# Fitting a nanobody to a helix and loop on a plasmid stabilization protein

A surface that mixes greasy and polar groups is awkward to bind. A partner has to cover the hydrophobic side chains while compensating any polar group that loses its water. This site, on a plasmid stabilization protein from Prosthecochloris, poses that problem with a helical stretch and a nearby loop, where aromatic and aliphatic residues sit among charged ones. All structures and outcomes here are computed predictions, and none comes from an experiment.

The target, possibly one domain of the protein: MNVYFSALAQKELQEAVSYYDEISPVLGDELLREVEQAKSNILSFPFAWSSAGKEQRKYVLPRFPYLIIYKVYCDRVVVAAFAHQHRLPEDYINRK

The starting nanobody: DVQLVESGGGLVQPGGSLRLSCAASESIVGKNIMAWYRQGPGEQRELVAVILTTGYTHYADSVKGRFTISRDNAKNMVYLLMSNLRPEDTAVYYCNRPLSTPWGQGTQVTVSS

Structure prediction before any mutation:
Amino acid sequence: MNVYFSALAQKELQEAVSYYDEISPVLGDELLREVEQAKSNILSFPFAWSSAGKEQRKYVLPRFPYLIIYKVYCDRVVVAAFAHQHRLPEDYINRK
Amino acid sequence: DVQLVESGGGLVQPGGSLRLSCAASESIVGKNIMAWYRQGPGEQRELVAVILTTGYTHYADSVKGRFTISRDNAKNMVYLLMSNLRPEDTAVYYCNRPLSTPWGQGTQVTVSS
Repeated sequence: MNVYFSALAQKELQEAVSYYDEISPVLGDELLREVEQAKSNILSFPFAWSSAGKEQRKYVLPRFPYLIIYKVYCDRVVVAAFAHQHRLPEDYINRK
Repeated sequence: DVQLVESGGGLVQPGGSLRLSCAASESIVGKNIMAWYRQGPGEQRELVAVILTTGYTHYADSVKGRFTISRDNAKNMVYLLMSNLRPEDTAVYYCNRPLSTPWGQGTQVTVSS
């Protein structure tokens, strides 16, 4: 079972990485590593993380102020949003 | 615009300690990434330490283990505790939100015997 980022979630992730990379390349690298760990944790326990309403789930990154919003399908996980934790839920819930 | 006032610099002997303070004119410290930078004579300003809104901290290799960034959100203050100071730490120290302008006046730290 794989984790797939939607086109919008990929763009959001790339923007976040670019922002931290501009502050310090090490911070950009650490964000990417934390996202890879998040993908692994989600695949290991797809239903252990918080509900985000409408069958979506929310994974909170421990060191960076971002949320991974995802939905579990029978054959994959799809990430619908990579959102800053201060964004309103309306901005990312019910995509698609 | 947000104004940032650095203080706490001074003359200190090698091996000594100083605590720098940064006062922001608006309530931004808990809501933003905050950082300390320094600029030595004839050098470009360089990143020293960062504190994220989550509390996670990051340091330049040259100061790791000797400097500690912290904040007090209620007082809208950022701090830099500098320990085991060396002559190469001599610089004007600035605080800011990363990638932001304007800069404050800074506070001079001079490490000399």

Residues are numbered sequentially along each chain, without an antibody numbering scheme. The nanobody's CDR1 faces the target's Tyr19 and Tyr20, and its CDR3 lies against Tyr19, Glu22 and Ile23. CDR2 reaches from the target's Ser24 to the loop carrying Arg63, Phe64 and Pro65. Each mutant is built on the running best and compared with it, beginning with the starting nanobody.

## CDR2 and its neighbors

The first mutant combines I33L, L52R and Y56F, and computed binding goes down. In the starting nanobody, Ile33 rests on the target's Tyr19 and Tyr20, Leu52 on Tyr20 and Phe64, and Tyr56 hydrogen-bonds to Glu30 and Arg63. The mutant cannot be placed reliably, so its contacts are unknown. A charge beside aromatic rings and the missing tyrosine hydroxyl are both plausible costs.

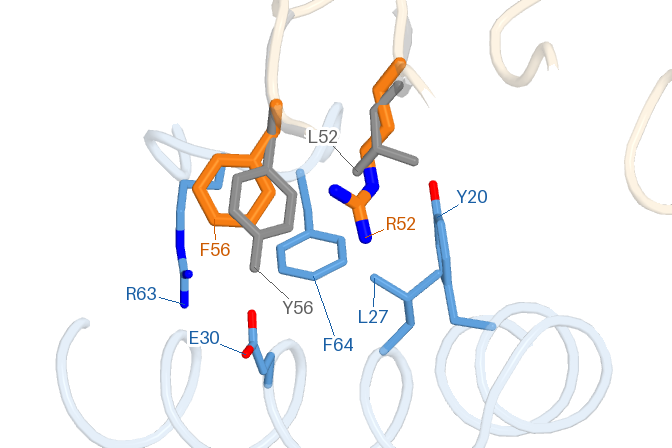
L52R and Y56F on the earlier pose near Tyr20, Glu30, Arg63 and Phe64, with old side chains gray, new ones orange and target residues blue. These views use one predicted model apiece and draw its polar contacts as dashes; the description keeps to bonds found in a majority of the models.

With I33Y, L52M and Y56G, computed binding also falls. Methionine keeps position 52 hydrophobic, but tyrosine adds bulk at 33, and glycine removes the ring that lay against the target's Arg63. No dependable pose emerges, and the effects cannot be separated.

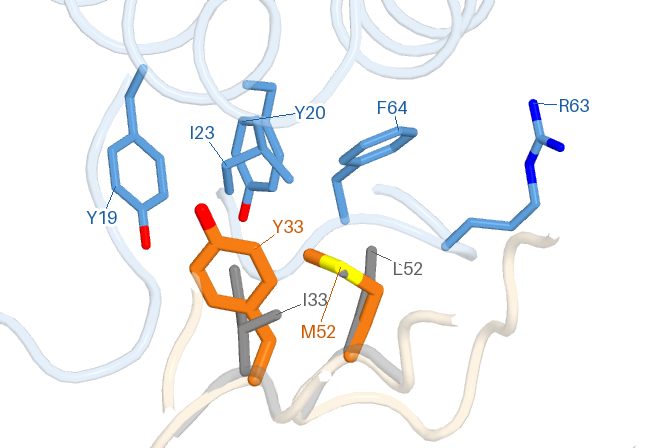
I33Y and L52M laid onto the earlier pose, beside the target's Tyr19, Tyr20 and Phe64.

T53Q, T54L and L99I together lower computed binding. The nanobody's Thr53 only grazes the target's Pro65, whereas Thr54 nestles against Arg63, Phe64 and Pro65 and hydrogen-bonds to the Arg63 backbone. Leucine has no hydroxyl to offer there, though the pose is uncertain and Leu99, on the target helix, changes too.

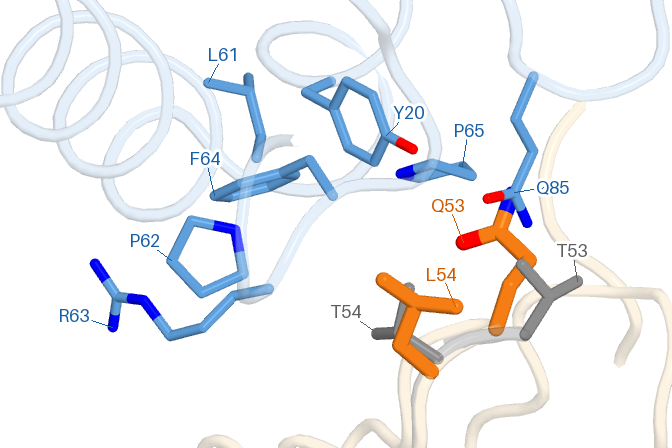
T54L and T53Q near the target's Arg63, Phe64, Pro65 and Gln85.

The next mutant carries L52Y, T54W and P98Q, and computed binding drops sharply. Large rings replace the compact residues that met the target's Phe64, while a polar glutamine replaces the proline lying on Ile23. Crowding is a reasonable guess, but there is no trustworthy structure to check it against.

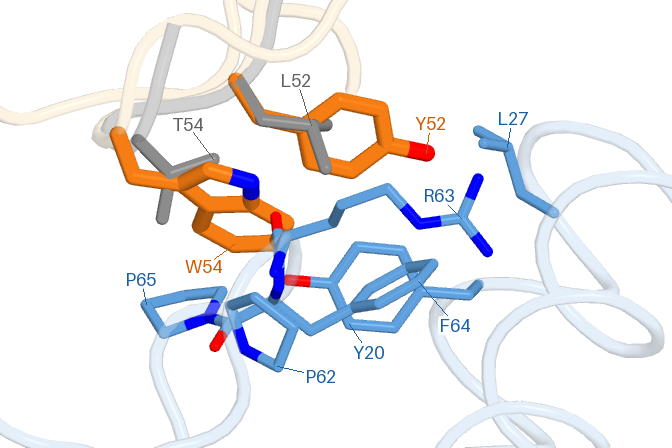
T54W and L52Y placed on the earlier pose, with the target's Tyr20, Arg63, Phe64 and Pro65.

Computed binding goes down with T53P, T54R and Y56L. Proline constrains the CDR2 backbone, arginine brings a positive charge to where Thr54 met the target's Arg63, and leucine cannot repeat the hydrogen bonds of Tyr56. Any of these might account for the unresolved binding mode.

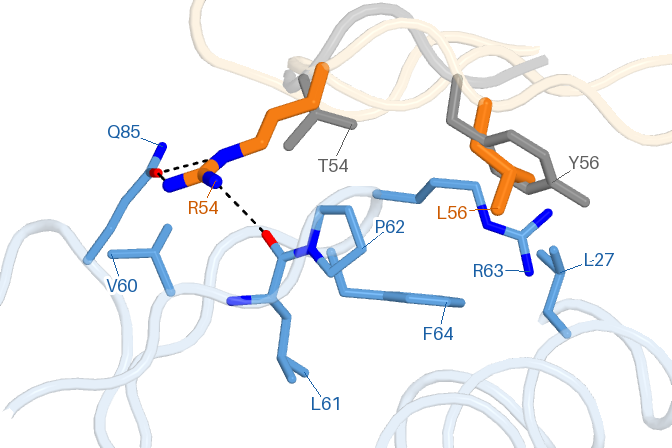
T54R and Y56L near the target's Leu27, Pro62, Arg63 and Phe64.

## CDR3 against the helix

L99I on its own reduces computed binding. The nanobody's Leu99 lies across the target's Tyr19, Glu22 and Ile23, and the isoleucine version finds no convincing pose. These side chains are equally large and similarly greasy, which suggests that shape matters: isoleucine branches closer to the backbone.

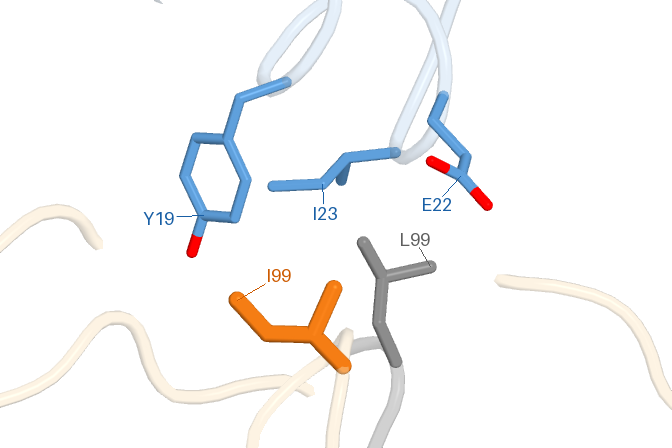
L99I on the earlier pose, facing the target's Tyr19, Glu22 and Ile23.

For L99A, computed binding again declines, and the placement is uncertain. A methyl group probably cannot cover the stretch of target helix that leucine does. Together, these substitutions suggest that position 99 needs both reach and a suitable shape.

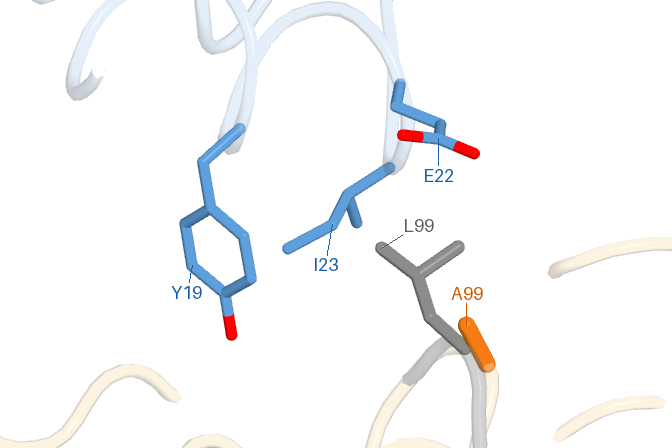
L99A overlaid on the earlier pose, next to the target's Tyr19, Glu22 and Ile23.

## Across the three binding loops

T53W sends computed binding far down. The original threonine hardly meets the target's Pro65, yet replacing it leaves no reliable complex. Light contact evidently need not mean spare room, and the large indole may crowd the target or distort CDR2.

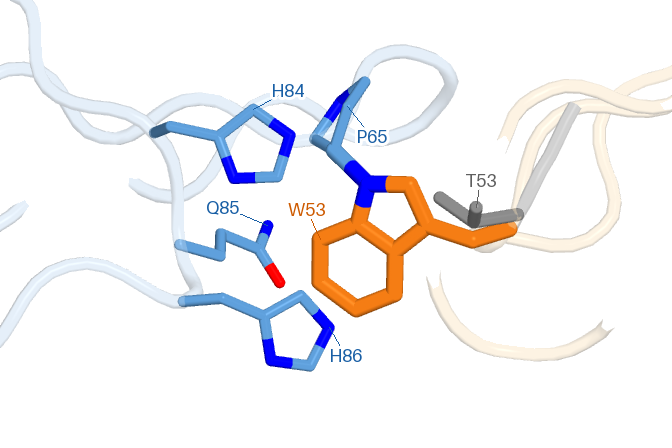
T53W near the target's Pro65, His84, Gln85 and His86.

Combining Y56I, H58F and L99T brings computed binding down. The nanobody's His58 hydrogen-bonds to the target's Ser24 and leans on Val26 and Leu27, and phenylalanine keeps a ring but cannot make that bond. The contacts of Tyr56 and Leu99 are also at stake, and without a clear pose no single change can be blamed.

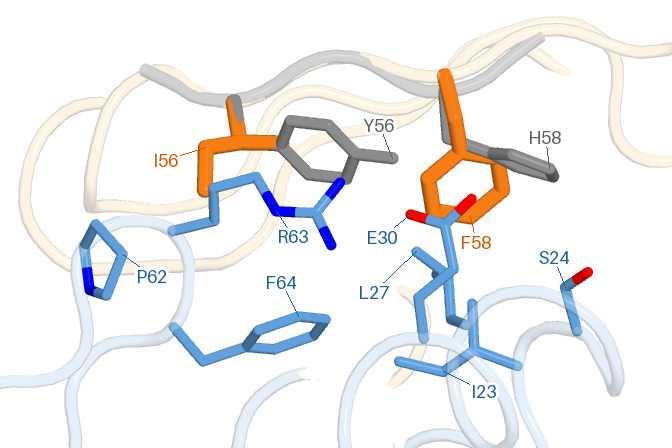
H58F and Y56I set on the earlier pose, near the target's Ser24, Leu27, Glu30 and Arg63.

Under H58D, P98L and L99F, computed binding falls steeply. Aspartate puts a charge where histidine covered the target's Val26 and Leu27, and both CDR3 residues that touched Ile23 grow larger. The geometry is unresolved, so poor fit along the helix remains an inference.

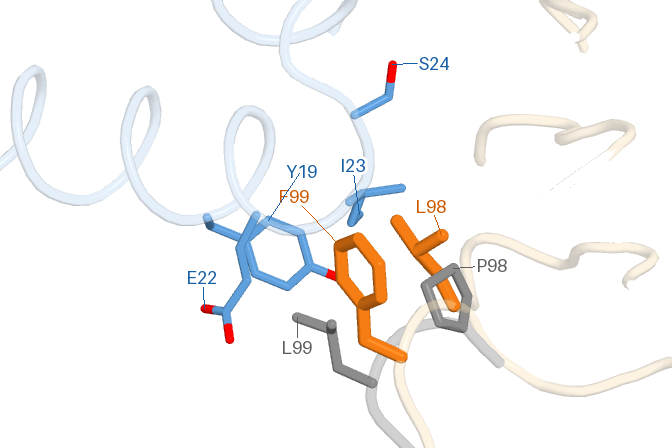
L99F and P98L on the earlier pose, with the target's Tyr19, Glu22, Ile23 and Ser24.

The single change L52S produces a large fall in computed binding. Leucine bridged the target's Tyr20 and Phe64, and the serine mutant has no well-defined placement. A short polar side chain would leave those rings poorly covered, which points to Leu52 as a hydrophobic anchor.

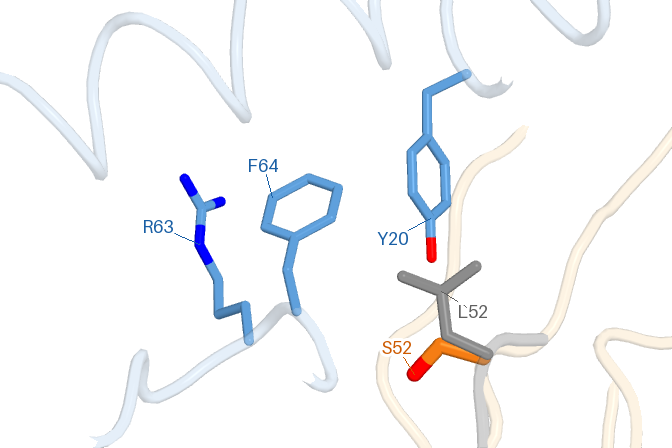
L52S laid onto the earlier pose, by the target's Tyr20, Arg63 and Phe64.

With I33F, computed binding goes down a long way. Isoleucine sat against the target's Tyr19 and Tyr20, where another ring might seem a natural partner, but no credible pose results. The space may be too tight for an aromatic side chain. The starting nanobody remains the running best.

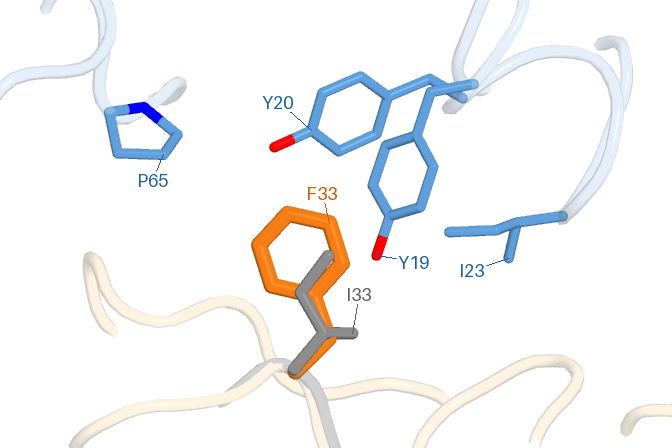
I33F on the earlier pose, beside the target's Tyr19, Tyr20 and Ile23.

## The rim of the interface

G30R, K31N and S100A together raise computed binding. None of the original residues holds a steady contact with the target, and afterward only Asn31 brushes it, at His86. The contacts do not explain the gain, and no one change can take the credit. This mutant becomes the running best, with all three changes carried forward.

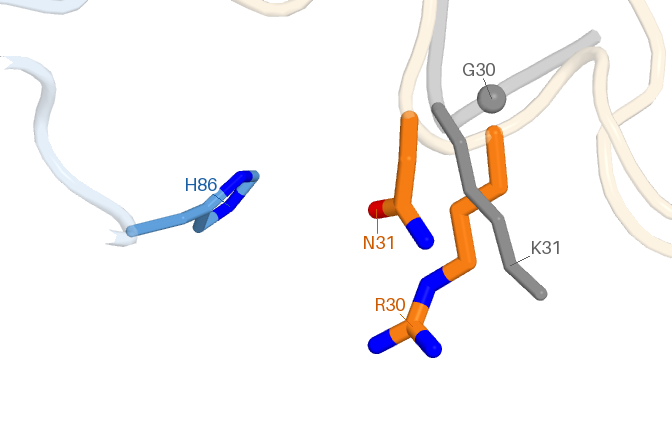
K31N and G30R, shown with the target's His86.

Y56R takes computed binding down. In the running best, Tyr56 lies against the target's Arg63. The arginine instead forms a salt bridge with Asp21 and touches Pro25, with the nanobody in a different pose. That ion pair apparently does not make up for leaving the original arrangement.

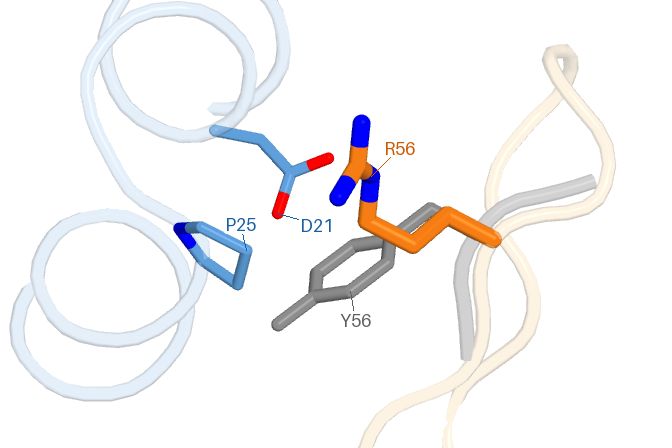
Y56R near the target's Asp21 and Pro25, with the old binder laid onto the new pose.

Computed binding decreases with T53H. Histidine makes fuller contact with the target's Pro65 than threonine did and adds a hydrogen bond to Gln85. However, the nanobody's Leu52 loses its packing on Tyr20, and Thr54 loses its packing on Phe64. The gain at the edge seems to cost more valuable central contacts.

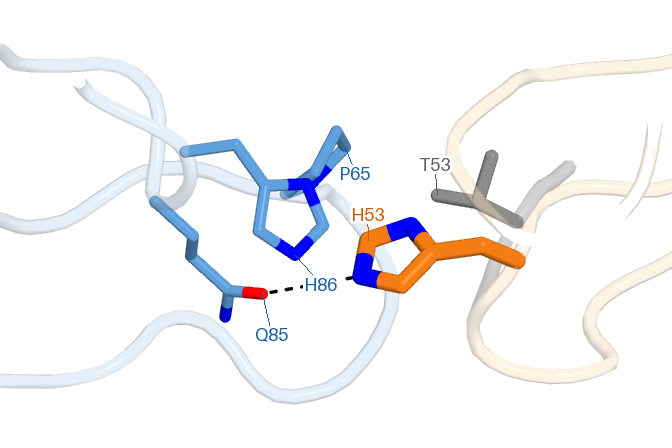
T53H with the target's Pro65, Gln85 and His86.

## Around the target's tyrosines and hydrophobic patch

I33D sends computed binding far up. Where isoleucine simply rested on the target's Tyr19 and Tyr20, aspartate hydrogen-bonds to both, and the nanobody's His58 gains packing against Ser24. Tyrosine hydroxyls are good donors for a carboxylate, so this spot probably rewards a compact acceptor more than a greasy surface. Asp33 is carried forward in the new running best.

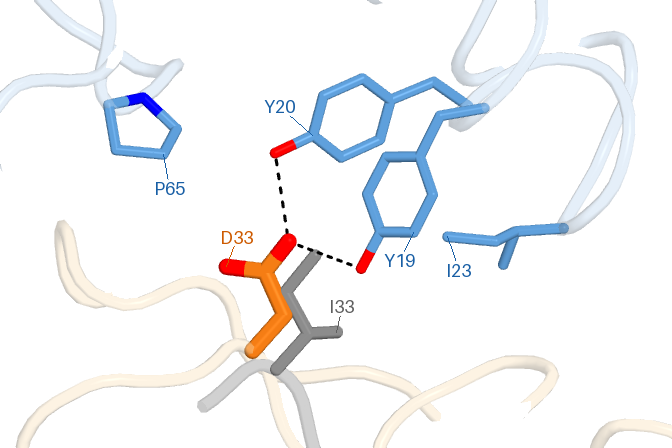
I33D with the target's Tyr19, Tyr20, Ile23 and Pro65.

With V50T, computed binding drops substantially. Valine and threonine both just skim the target's Ile23 and Leu27, but the nanobody's Asp33 loses its hydrogen bond to Tyr19, while the Asn31 backbone gains one to His86. A hydroxyl in these greasy surroundings may be costly in itself, or may unsettle the nearby aspartate.

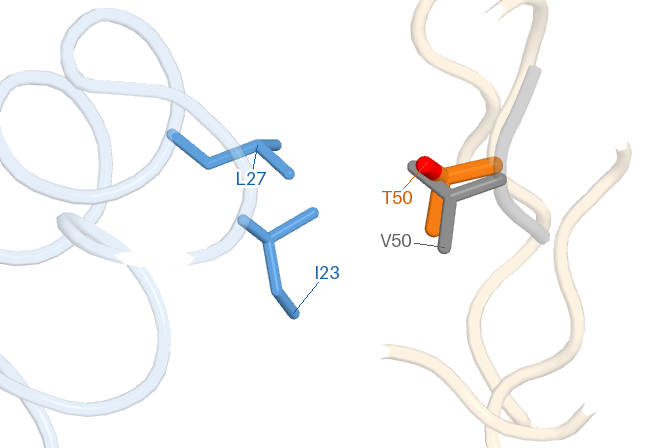
V50T beside the target's Ile23 and Leu27.

V50W, T54L and H58M together cause a large drop in computed binding, and no pose can be trusted. Tryptophan is much bulkier than the valine near the target's Ile23 and Leu27. The other replacements remove the side chains that hydrogen-bonded to the Arg63 backbone and Ser24, so crowding and lost polar contacts could both contribute.

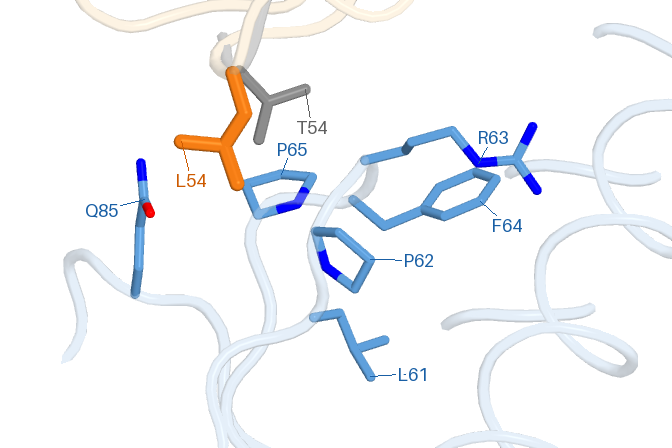
T54L near the target's Pro62, Arg63, Phe64 and Pro65.

For L52P, T53V and A100G, computed binding goes down heavily, with the complex left ill-defined. Proline would shorten the anchor on the target's Tyr20 and Phe64 and could bend CDR2. That fits the serine result, although Thr53, lightly touching Pro65 and His86, and Ala100, with no steady contact, change as well.

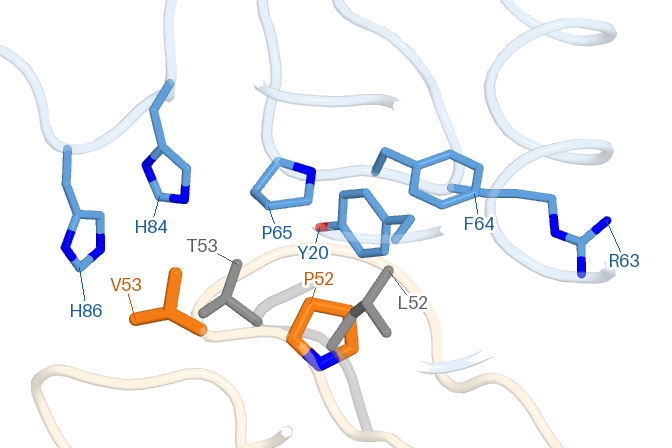
L52P and T53V near the target's Tyr20, Phe64, Pro65 and His86.

## What this target wants from a binder

The best design overall carries G30R, K31N, I33D and S100A. Its computed binding is far above that of the starting nanobody, and its interface is predicted with confidence.

Its sequence: DVQLVESGGGLVQPGGSLRLSCAASESIVRNNDMAWYRQGPGEQRELVAVILTTGYTHYADSVKGRFTISRDNAKNMVYLLMSNLRPEDTAVYYCNRPLATPWGQGTQVTVSS

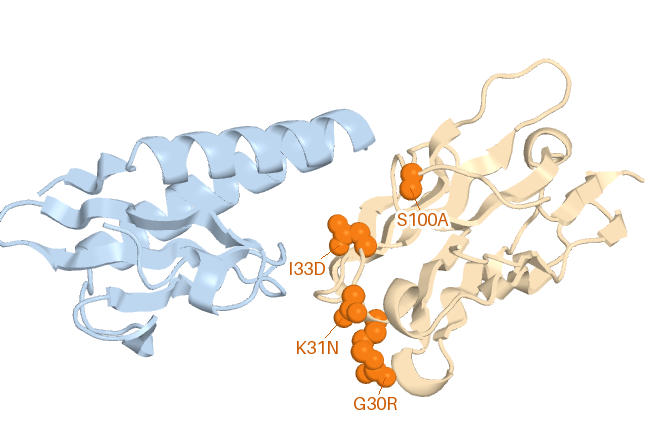
The whole final complex, with the target pale blue, the binder pale orange and the side chains that differ from the start as orange spheres.

The predictions favor a compact hydrogen-bond acceptor at binder position 33, where aspartate engages the target's Tyr19 and Tyr20. Around it they favor closely fitted hydrophobic residues: Leu52 on Tyr20 and Phe64, Leu99 along Tyr19, Glu22 and Ile23, and Val50 near Ile23 and Leu27. The binder's Pro98 and framework Leu47 also cover Ile23, though neither is tested alone.

The rest of CDR2 pairs packing with hydrogen bonding. Thr54 bonds to the target's Arg63 backbone, Tyr56 lies on Arg63 and bonds to Glu30, and His58 bonds to Ser24 while covering Val26 and Leu27. The predictions favor keeping these, although positions 54 and 58 are changed only in combinations. Arg30, Asn31 and Ala100 are supported only as a group.

The predictions argue against large rings at binder positions 33 and 53, small polar residues at 50 and 52, arginine at 56, and shortening or rebranching Leu99. A new hydrogen bond or salt bridge appears to help here only when the central contacts survive it.